Scientist: The target is a DUF1090 domain-containing protein from Vibrio.

Target sequence: MKAVICGAVLTMAISLPTVAQEELKGCDAKAFALEQQIEYATVQGNQKRIVGLKRALAAIEDECSEEDLREKLQAEVEQKAQKVKARELELAEAQTSGSSDKIEKKRRKLDEAQKELLDAKRELEWNYGQ

Starting minibinder: SEDLEAFLEEYIVRIVKQMEEGGRRVRIIELRDRETGEVRYFRAPAEVPIEEVLRQIIERVEERRRRAEQ

Predicted structure:
Amino acid sequence: MKAVICGAVLTMAISLPTVAQEELKGCDAKAFALEQQIEYATVQGNQKRIVGLKRALAAIEDECSEEDLREKLQAEVEQKAQKVKARELELAEAQTSGSSDKIEKKRRKLDEAQKELLDAKRELEWNYGQ
Amino acid sequence: SEDLEAFLEEYIVRIVKQMEEGGRRVRIIELRDRETGEVRYFRAPAEVPIEEVLRQIIERVEERRRRAEQ
């Protein structure tokens, strides 16, 4: 009788994976980073830096909203995407009329814009991806 | 492991703080991308072995990178 009951309980012990970490992101991550900098500046006795960091922290606590930060990051992705389009057009123009040095310069500028777009997409995904 | 070795070639990992939250000890782990310098923070229970925490961090970082590239 007792052994049968224990067996049923053991079958309920099939565990789900335990999440052992949580990303800090959004406004909470910004506040946390400032708190860490305040602690470091306090250990160093850097009073001027402490004052500036506490002002920045208070501004985050009063003014940072997840919706505004998401919209800002989304706008940055759109701005970088438009920059990529502009650099693509400049490269195409250089390919029809420019020297090889001008073409290579415009290609480098396009590569830089593409990197910036990827970085903006990664920042948005990190903070507000699922 | 090979996954961890490859990850550490791309990232610097540091335990930057241990503290109590709601009666549990937690560790804050800093992840710095060696190429870009970008820094991320993770919270993990202090009793979980660091190797398991890193395994989960690796999976999450790879997932985030894949989604950002779509």

Colleague: All the structures and binding effects here are computed predictions rather than measurements.

Scientist: Up, down, or flat: how does I57H+R60I+R65G affect binding?

Colleague: Down, in the prediction, so the starting design remains our reference. On the binder's second helix, I57 grazes target Q21, R60 forms a salt bridge with target E23, and R65 sits near the like-charged target R122. The mutant has no reliable pose, and no single mutation can be blamed.

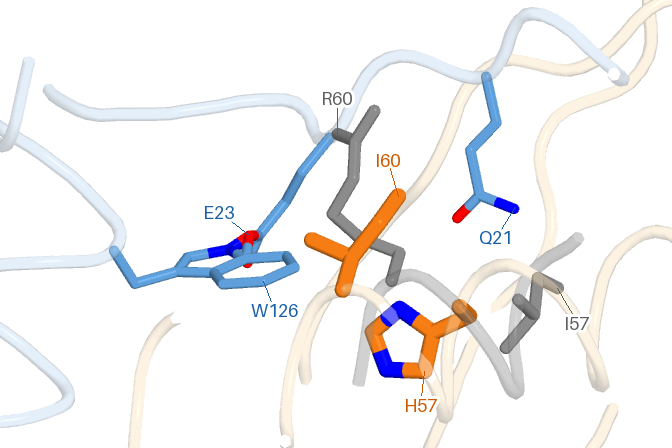
R60I and I57H near target Q21, E23 and W126, with old side chains gray, new ones orange and target residues blue. The close-ups each come from a single predicted structure, whose polar contacts are dashed; the description keeps to bonds found in a majority of the models.

Scientist: Would you keep Q56R+R67V or drop it?

Colleague: Drop it; predicted binding suffers badly. In the same helix, Q56 hydrogen-bonds to the backbone of target T18 and A20, while R67 rests against target E125 and Q130. Both sets of contacts may be disrupted, but the mutant's placement is too uncertain to tell.

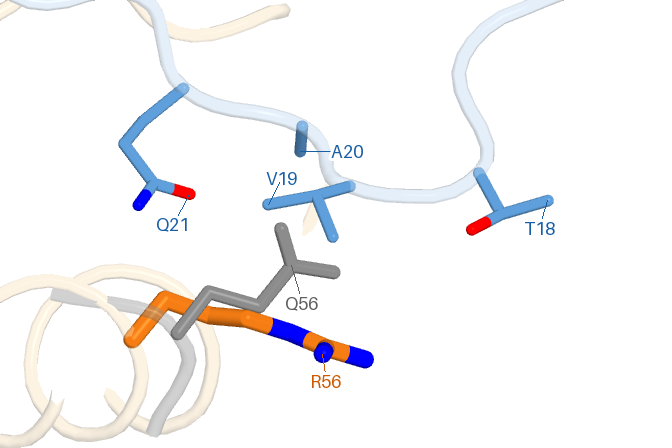
Q56R beside target T18, V19, A20 and Q21.

Scientist: Is F42M+A44L+A68Q worth synthesizing for tighter binding?

Colleague: No, it is expected to bind far worse. F42, on the binder's third strand, lies against target Q21, E23 and W126. Nearby A44 brushes target A20 and Q21, and helical A68 meets target R122 and E125. Enlarging the alanines could cause crowding, though there is no dependable pose to confirm it.

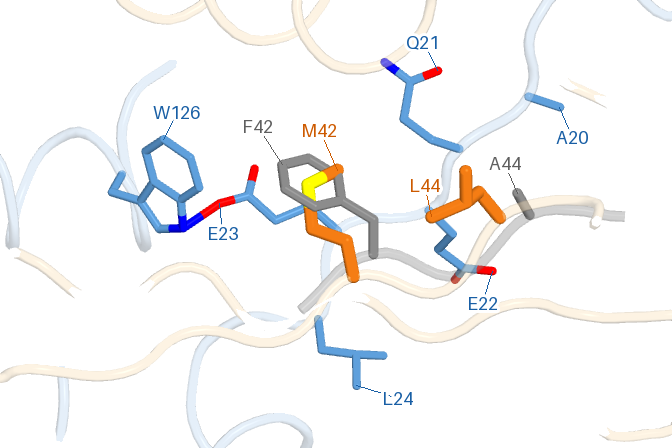
F42M and A44L with target A20 through L24 and W126.

Scientist: Does R60T send binding up, down, or leave it flat?

Colleague: Down, as modelled. Threonine trades the salt bridge with target E23 for a hydrogen bond to target Q21, and binder R64 loses its bridge to target E125. In this background, the new bond may not repay two lost charge pairs.

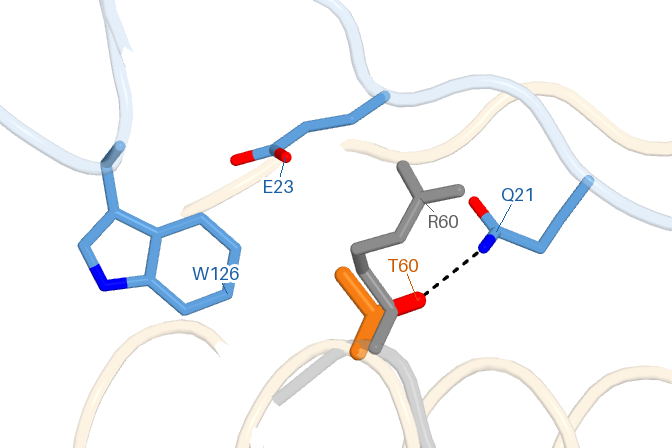
R60T near target Q21, E23 and W126.

Scientist: Keep or drop R64S?

Colleague: Keep it; predicted binding improves, making this the reference. The helical arginine bridges target E23 and E125 but sits near positive target K25, whereas serine only skims E125. Binder R40 switches its salt bridge from target E123 to E23, and binder K17 and Y41 gain packing on target F32 and Q36, respectively. Less repulsion and this rearrangement may outweigh the lost contacts.

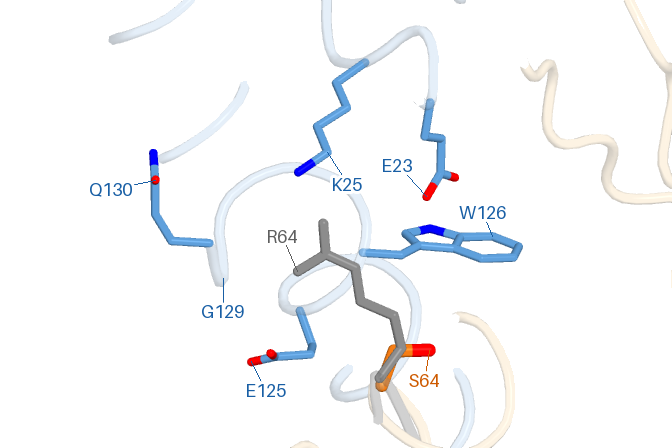
R64S among target E23, K25, E125 and W126.

Scientist: Is V48T worth making?

Colleague: No, it is predicted to bind worse. The binder's loop valine nestles against target A20, which the more polar threonine hardly reaches. Binder R40 also loses its bridge to target E23, so the cost may not be purely local.

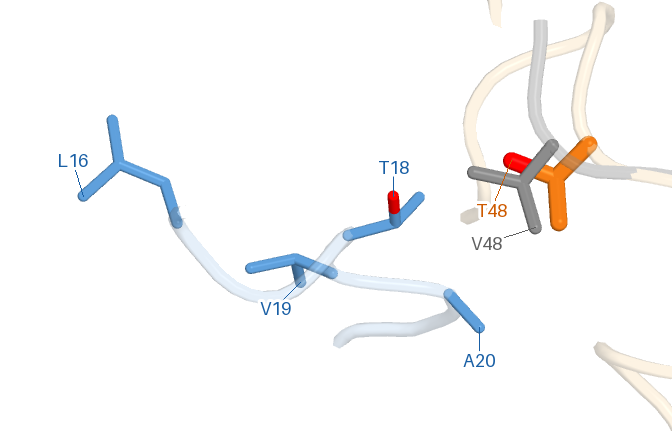
V48T beside target T18, V19 and A20.

Scientist: Up, down, or flat for F42I+V48E?

Colleague: Roughly flat in the prediction, so the reference stays. The pose shifts: binder I42 retains target Q21 and E23 and adds W126, while binder E48 makes no lasting contact. Gains and losses may cancel, and the loop's contact with target A20 seems dispensable here.

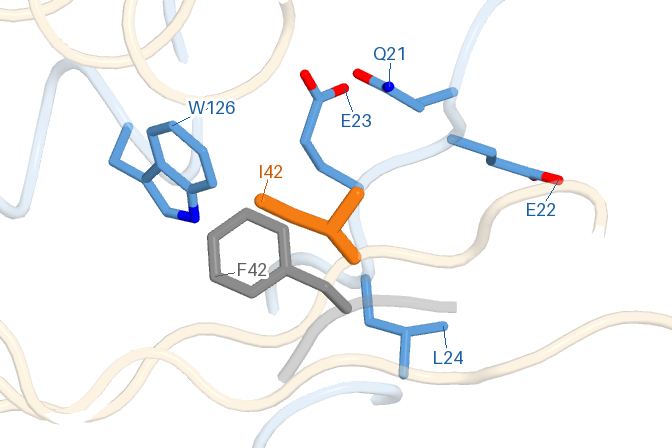
F42I against target Q21, E23 and W126.

Scientist: Would you keep V39I?

Colleague: Either way; computed binding hardly shifts, and we stay with valine. Neither side chain at this third-strand position holds a steady contact with the target.

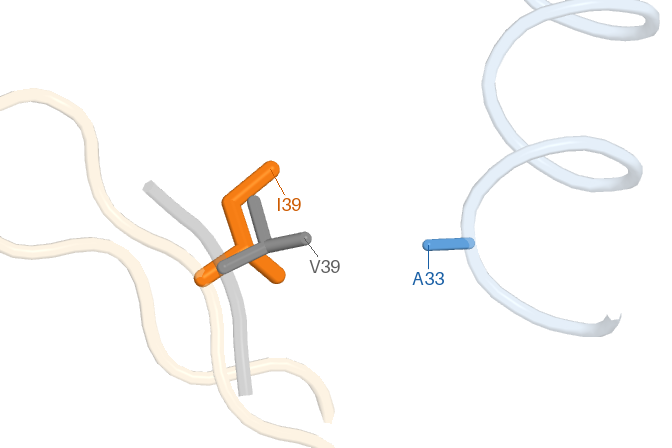
V39I shown with target A33.

Scientist: Should I synthesize F42R for tighter binding?

Colleague: No, predicted binding is far weaker, with no trustworthy pose. Phenylalanine packs against target Q21 and E23. Although arginine could in principle pair with that glutamate, the site seems to prefer hydrophobic bulk to a flexible, charged side chain.

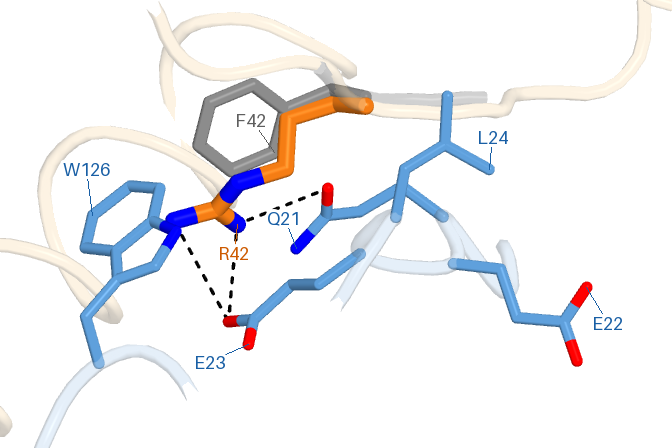
F42R near target Q21, E23 and W126.

Scientist: Which way does Y41F+Q56E+A68R move binding?

Colleague: Sharply down, as computed. Binder Y41, which lies against target L24, F32, A33 and Q36, loses its hydroxyl. Binder Q56 loses the amide that can donate hydrogen bonds to the target backbone, and A68R brings positive charge toward target K121 and R122. Any could matter, and no credible pose settles it.

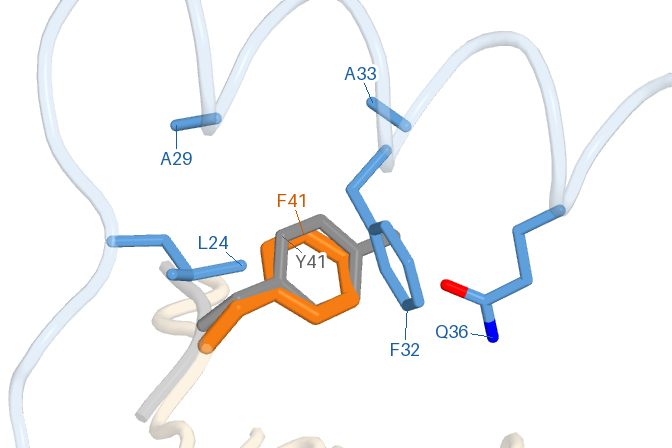
Y41F among target L24, F32, A33 and Q36.

Scientist: Keep or drop E38Q+P45L+E62L?

Colleague: Keep it; modelled binding improves, and all three join the reference. On the binder's third strand, Q38 removes a negative charge near target E123. L45 makes a backbone hydrogen bond with target A20, plausibly because leucine has the backbone NH that proline lacks. Binder position 62 has no stable target contact before or after. The individual contributions remain unresolved.

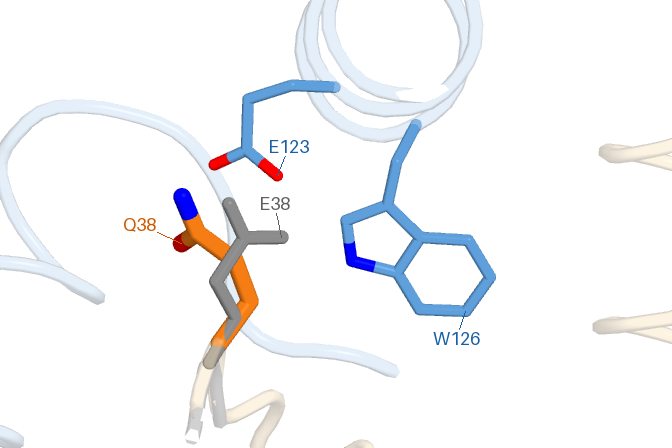
E38Q beside target E123 and W126.

Scientist: Is T36I+E52R+E69R worth synthesizing?

Colleague: No, expect much weaker binding. Binder T36 only grazes target D119, and binder E52 has no steady partner, but E69R reverses a charge paired with target R122. Repulsion there is a reasonable guess, though the mutant cannot be placed reliably.

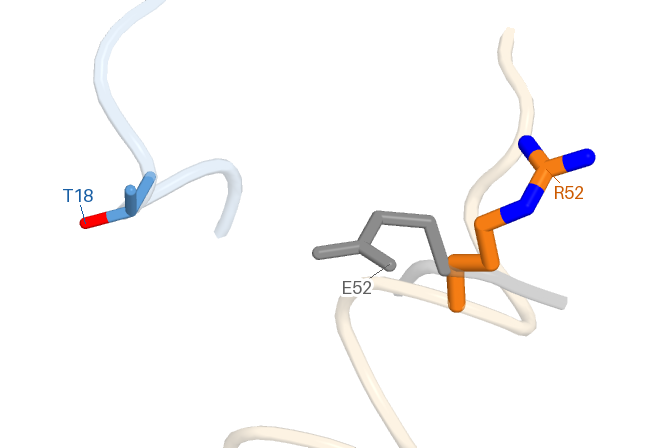
E52R near target T18, with the mutant laid onto the reference's pose.

Scientist: Up, down, or flat with L45Y+R65K?

Colleague: Down, by prediction. Binder K65 keeps arginine's packing and like-charge proximity to target R122, while binder Y45 loses the backbone hydrogen bond to target A20. That makes the bulky tyrosine the likelier culprit, although it isn't tested alone.

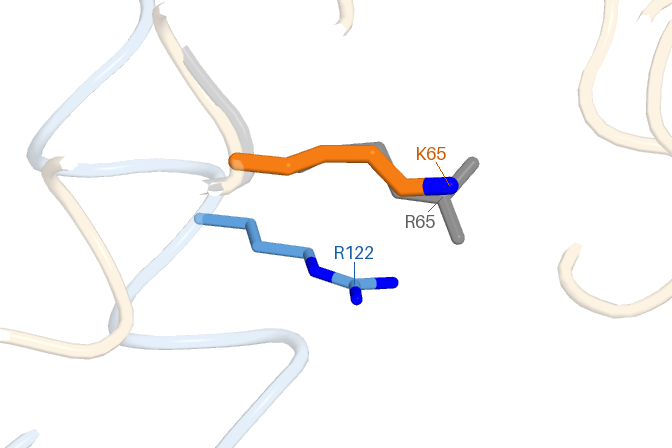
R65K beside target R122.

Scientist: Would you keep T36S+R60T?

Colleague: Keep it; predicted binding improves greatly, and it becomes the reference. In the binder's loop, S36 brushes target D119 as threonine does. T60 gives up the bridge to target E23, escapes the like charge of target K25, and hydrogen-bonds to target Q21. Binder V16 and K17 gain packing on target F32, and binder Q38 bonds to the backbone of target D119. R60T alone is unfavorable in the starting design, so its value apparently depends on T36S or the mutations carried forward since.

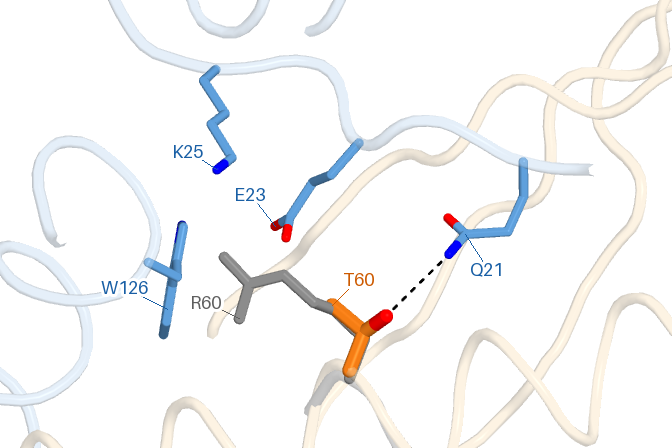
R60T among target Q21, E23, K25 and W126.

Scientist: Is R40S worth making for tighter binding?

Colleague: No, it is predicted to bind far worse. Serine on the third strand still touches target W126 but cannot form the salt bridge with target E23. Binder V16 and K17 also lose target F32, suggesting that the arginine helps seat the wider interface.

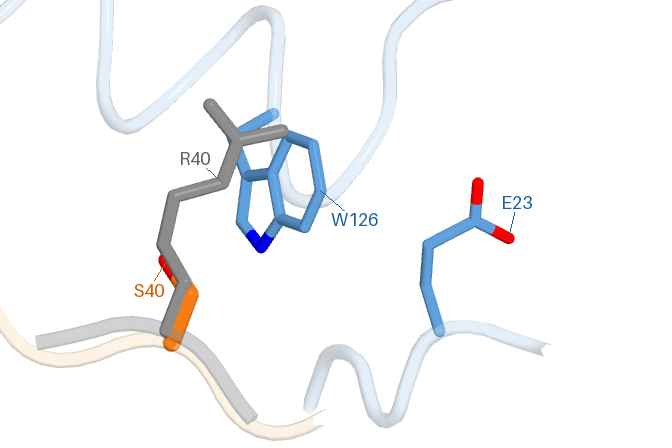
R40S with target E23 and W126.

Scientist: Is A44Q+E69W up, down, or flat?

Colleague: Down, as modelled. Binder Q44 still meets target Q21, but its neighbor L45 loses the backbone bond to target A20. Binder W69 exchanges a salt bridge with target R122 for packing against target L118. Either loss could account for the decline.

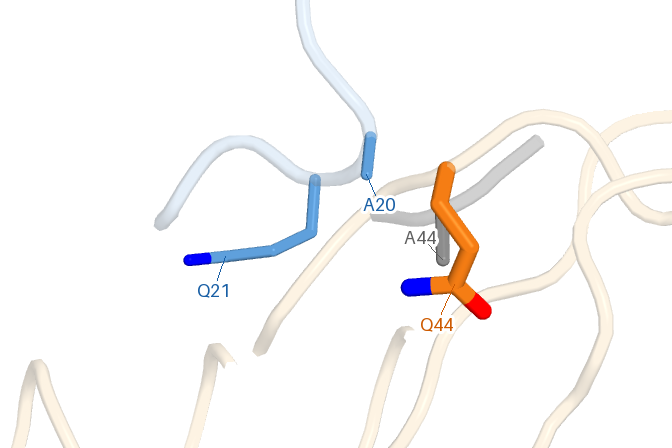
A44Q near target A20 and Q21, with the reference binder laid onto the new pose.

Scientist: Keep or drop F42V?

Colleague: Drop it; computed binding suffers. Valine touches target Q21 and W126 instead of E23, and binder Q38 loses its hold on target D119 and W126. Valine may be too small to preserve the fit, given that the larger isoleucine is tolerated alongside V48E in an earlier background.

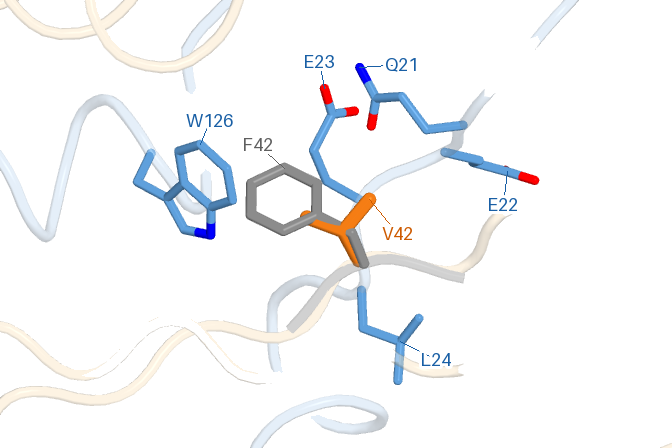
F42V beside target Q21, E23 and W126.

Scientist: Is R43K worth synthesizing?

Colleague: Probably not; predicted binding looks unchanged, so arginine stays. Lysine loses the salt bridge with target E22 and the packing on target E22 and L24, yet keeps the backbone hydrogen bond to E22. Strand pairing may matter more here than the side chain.

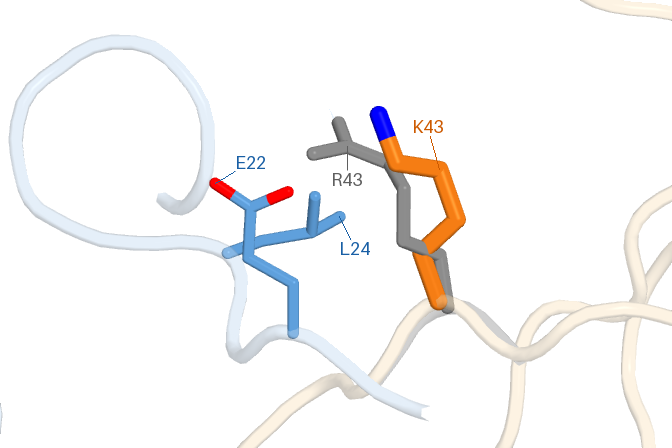
R43K with target E22 and L24.

Scientist: Which design is best overall?

Colleague: The one carrying T36S+E38Q+P45L+R60T+E62L+R64S. It is predicted to bind far better than the start, with a confidently modelled interface.

Its sequence: SEDLEAFLEEYIVRIVKQMEEGGRRVRIIELRDRESGQVRYFRALAEVPIEEVLRQIIETVLESRRRAEQ

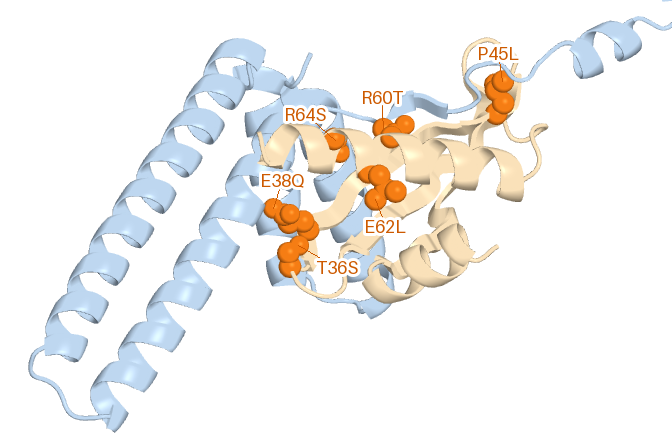
The whole final complex, with the target pale blue, the binder pale orange and side chains that differ from the start as orange spheres.

Scientist: What does this target want from a binder?

Colleague: The predictions favor a strand whose backbone at binder positions 41, 43 and 45 pairs with target L24, E22 and A20. Along it, they favor arginine at 40 to meet target E23 and a sizeable hydrophobic residue at 42, while 43 accepts arginine or lysine. The best design also has neutral glutamine at 38 and leucine at 45, and covers target F32 with binder V16, K17, I28 and Y41.

On the binder's helix, they favor a small serine at 64 and, in the right background, threonine at 60 for target Q21. Q56 against the target backbone, compact A68, and E69 paired with target R122 look worth preserving, though that evidence comes from combined mutations. The predictions argue against serine at binder position 40, arginine or valine at 42, threonine at 48, and changes that loosen the strand pairing.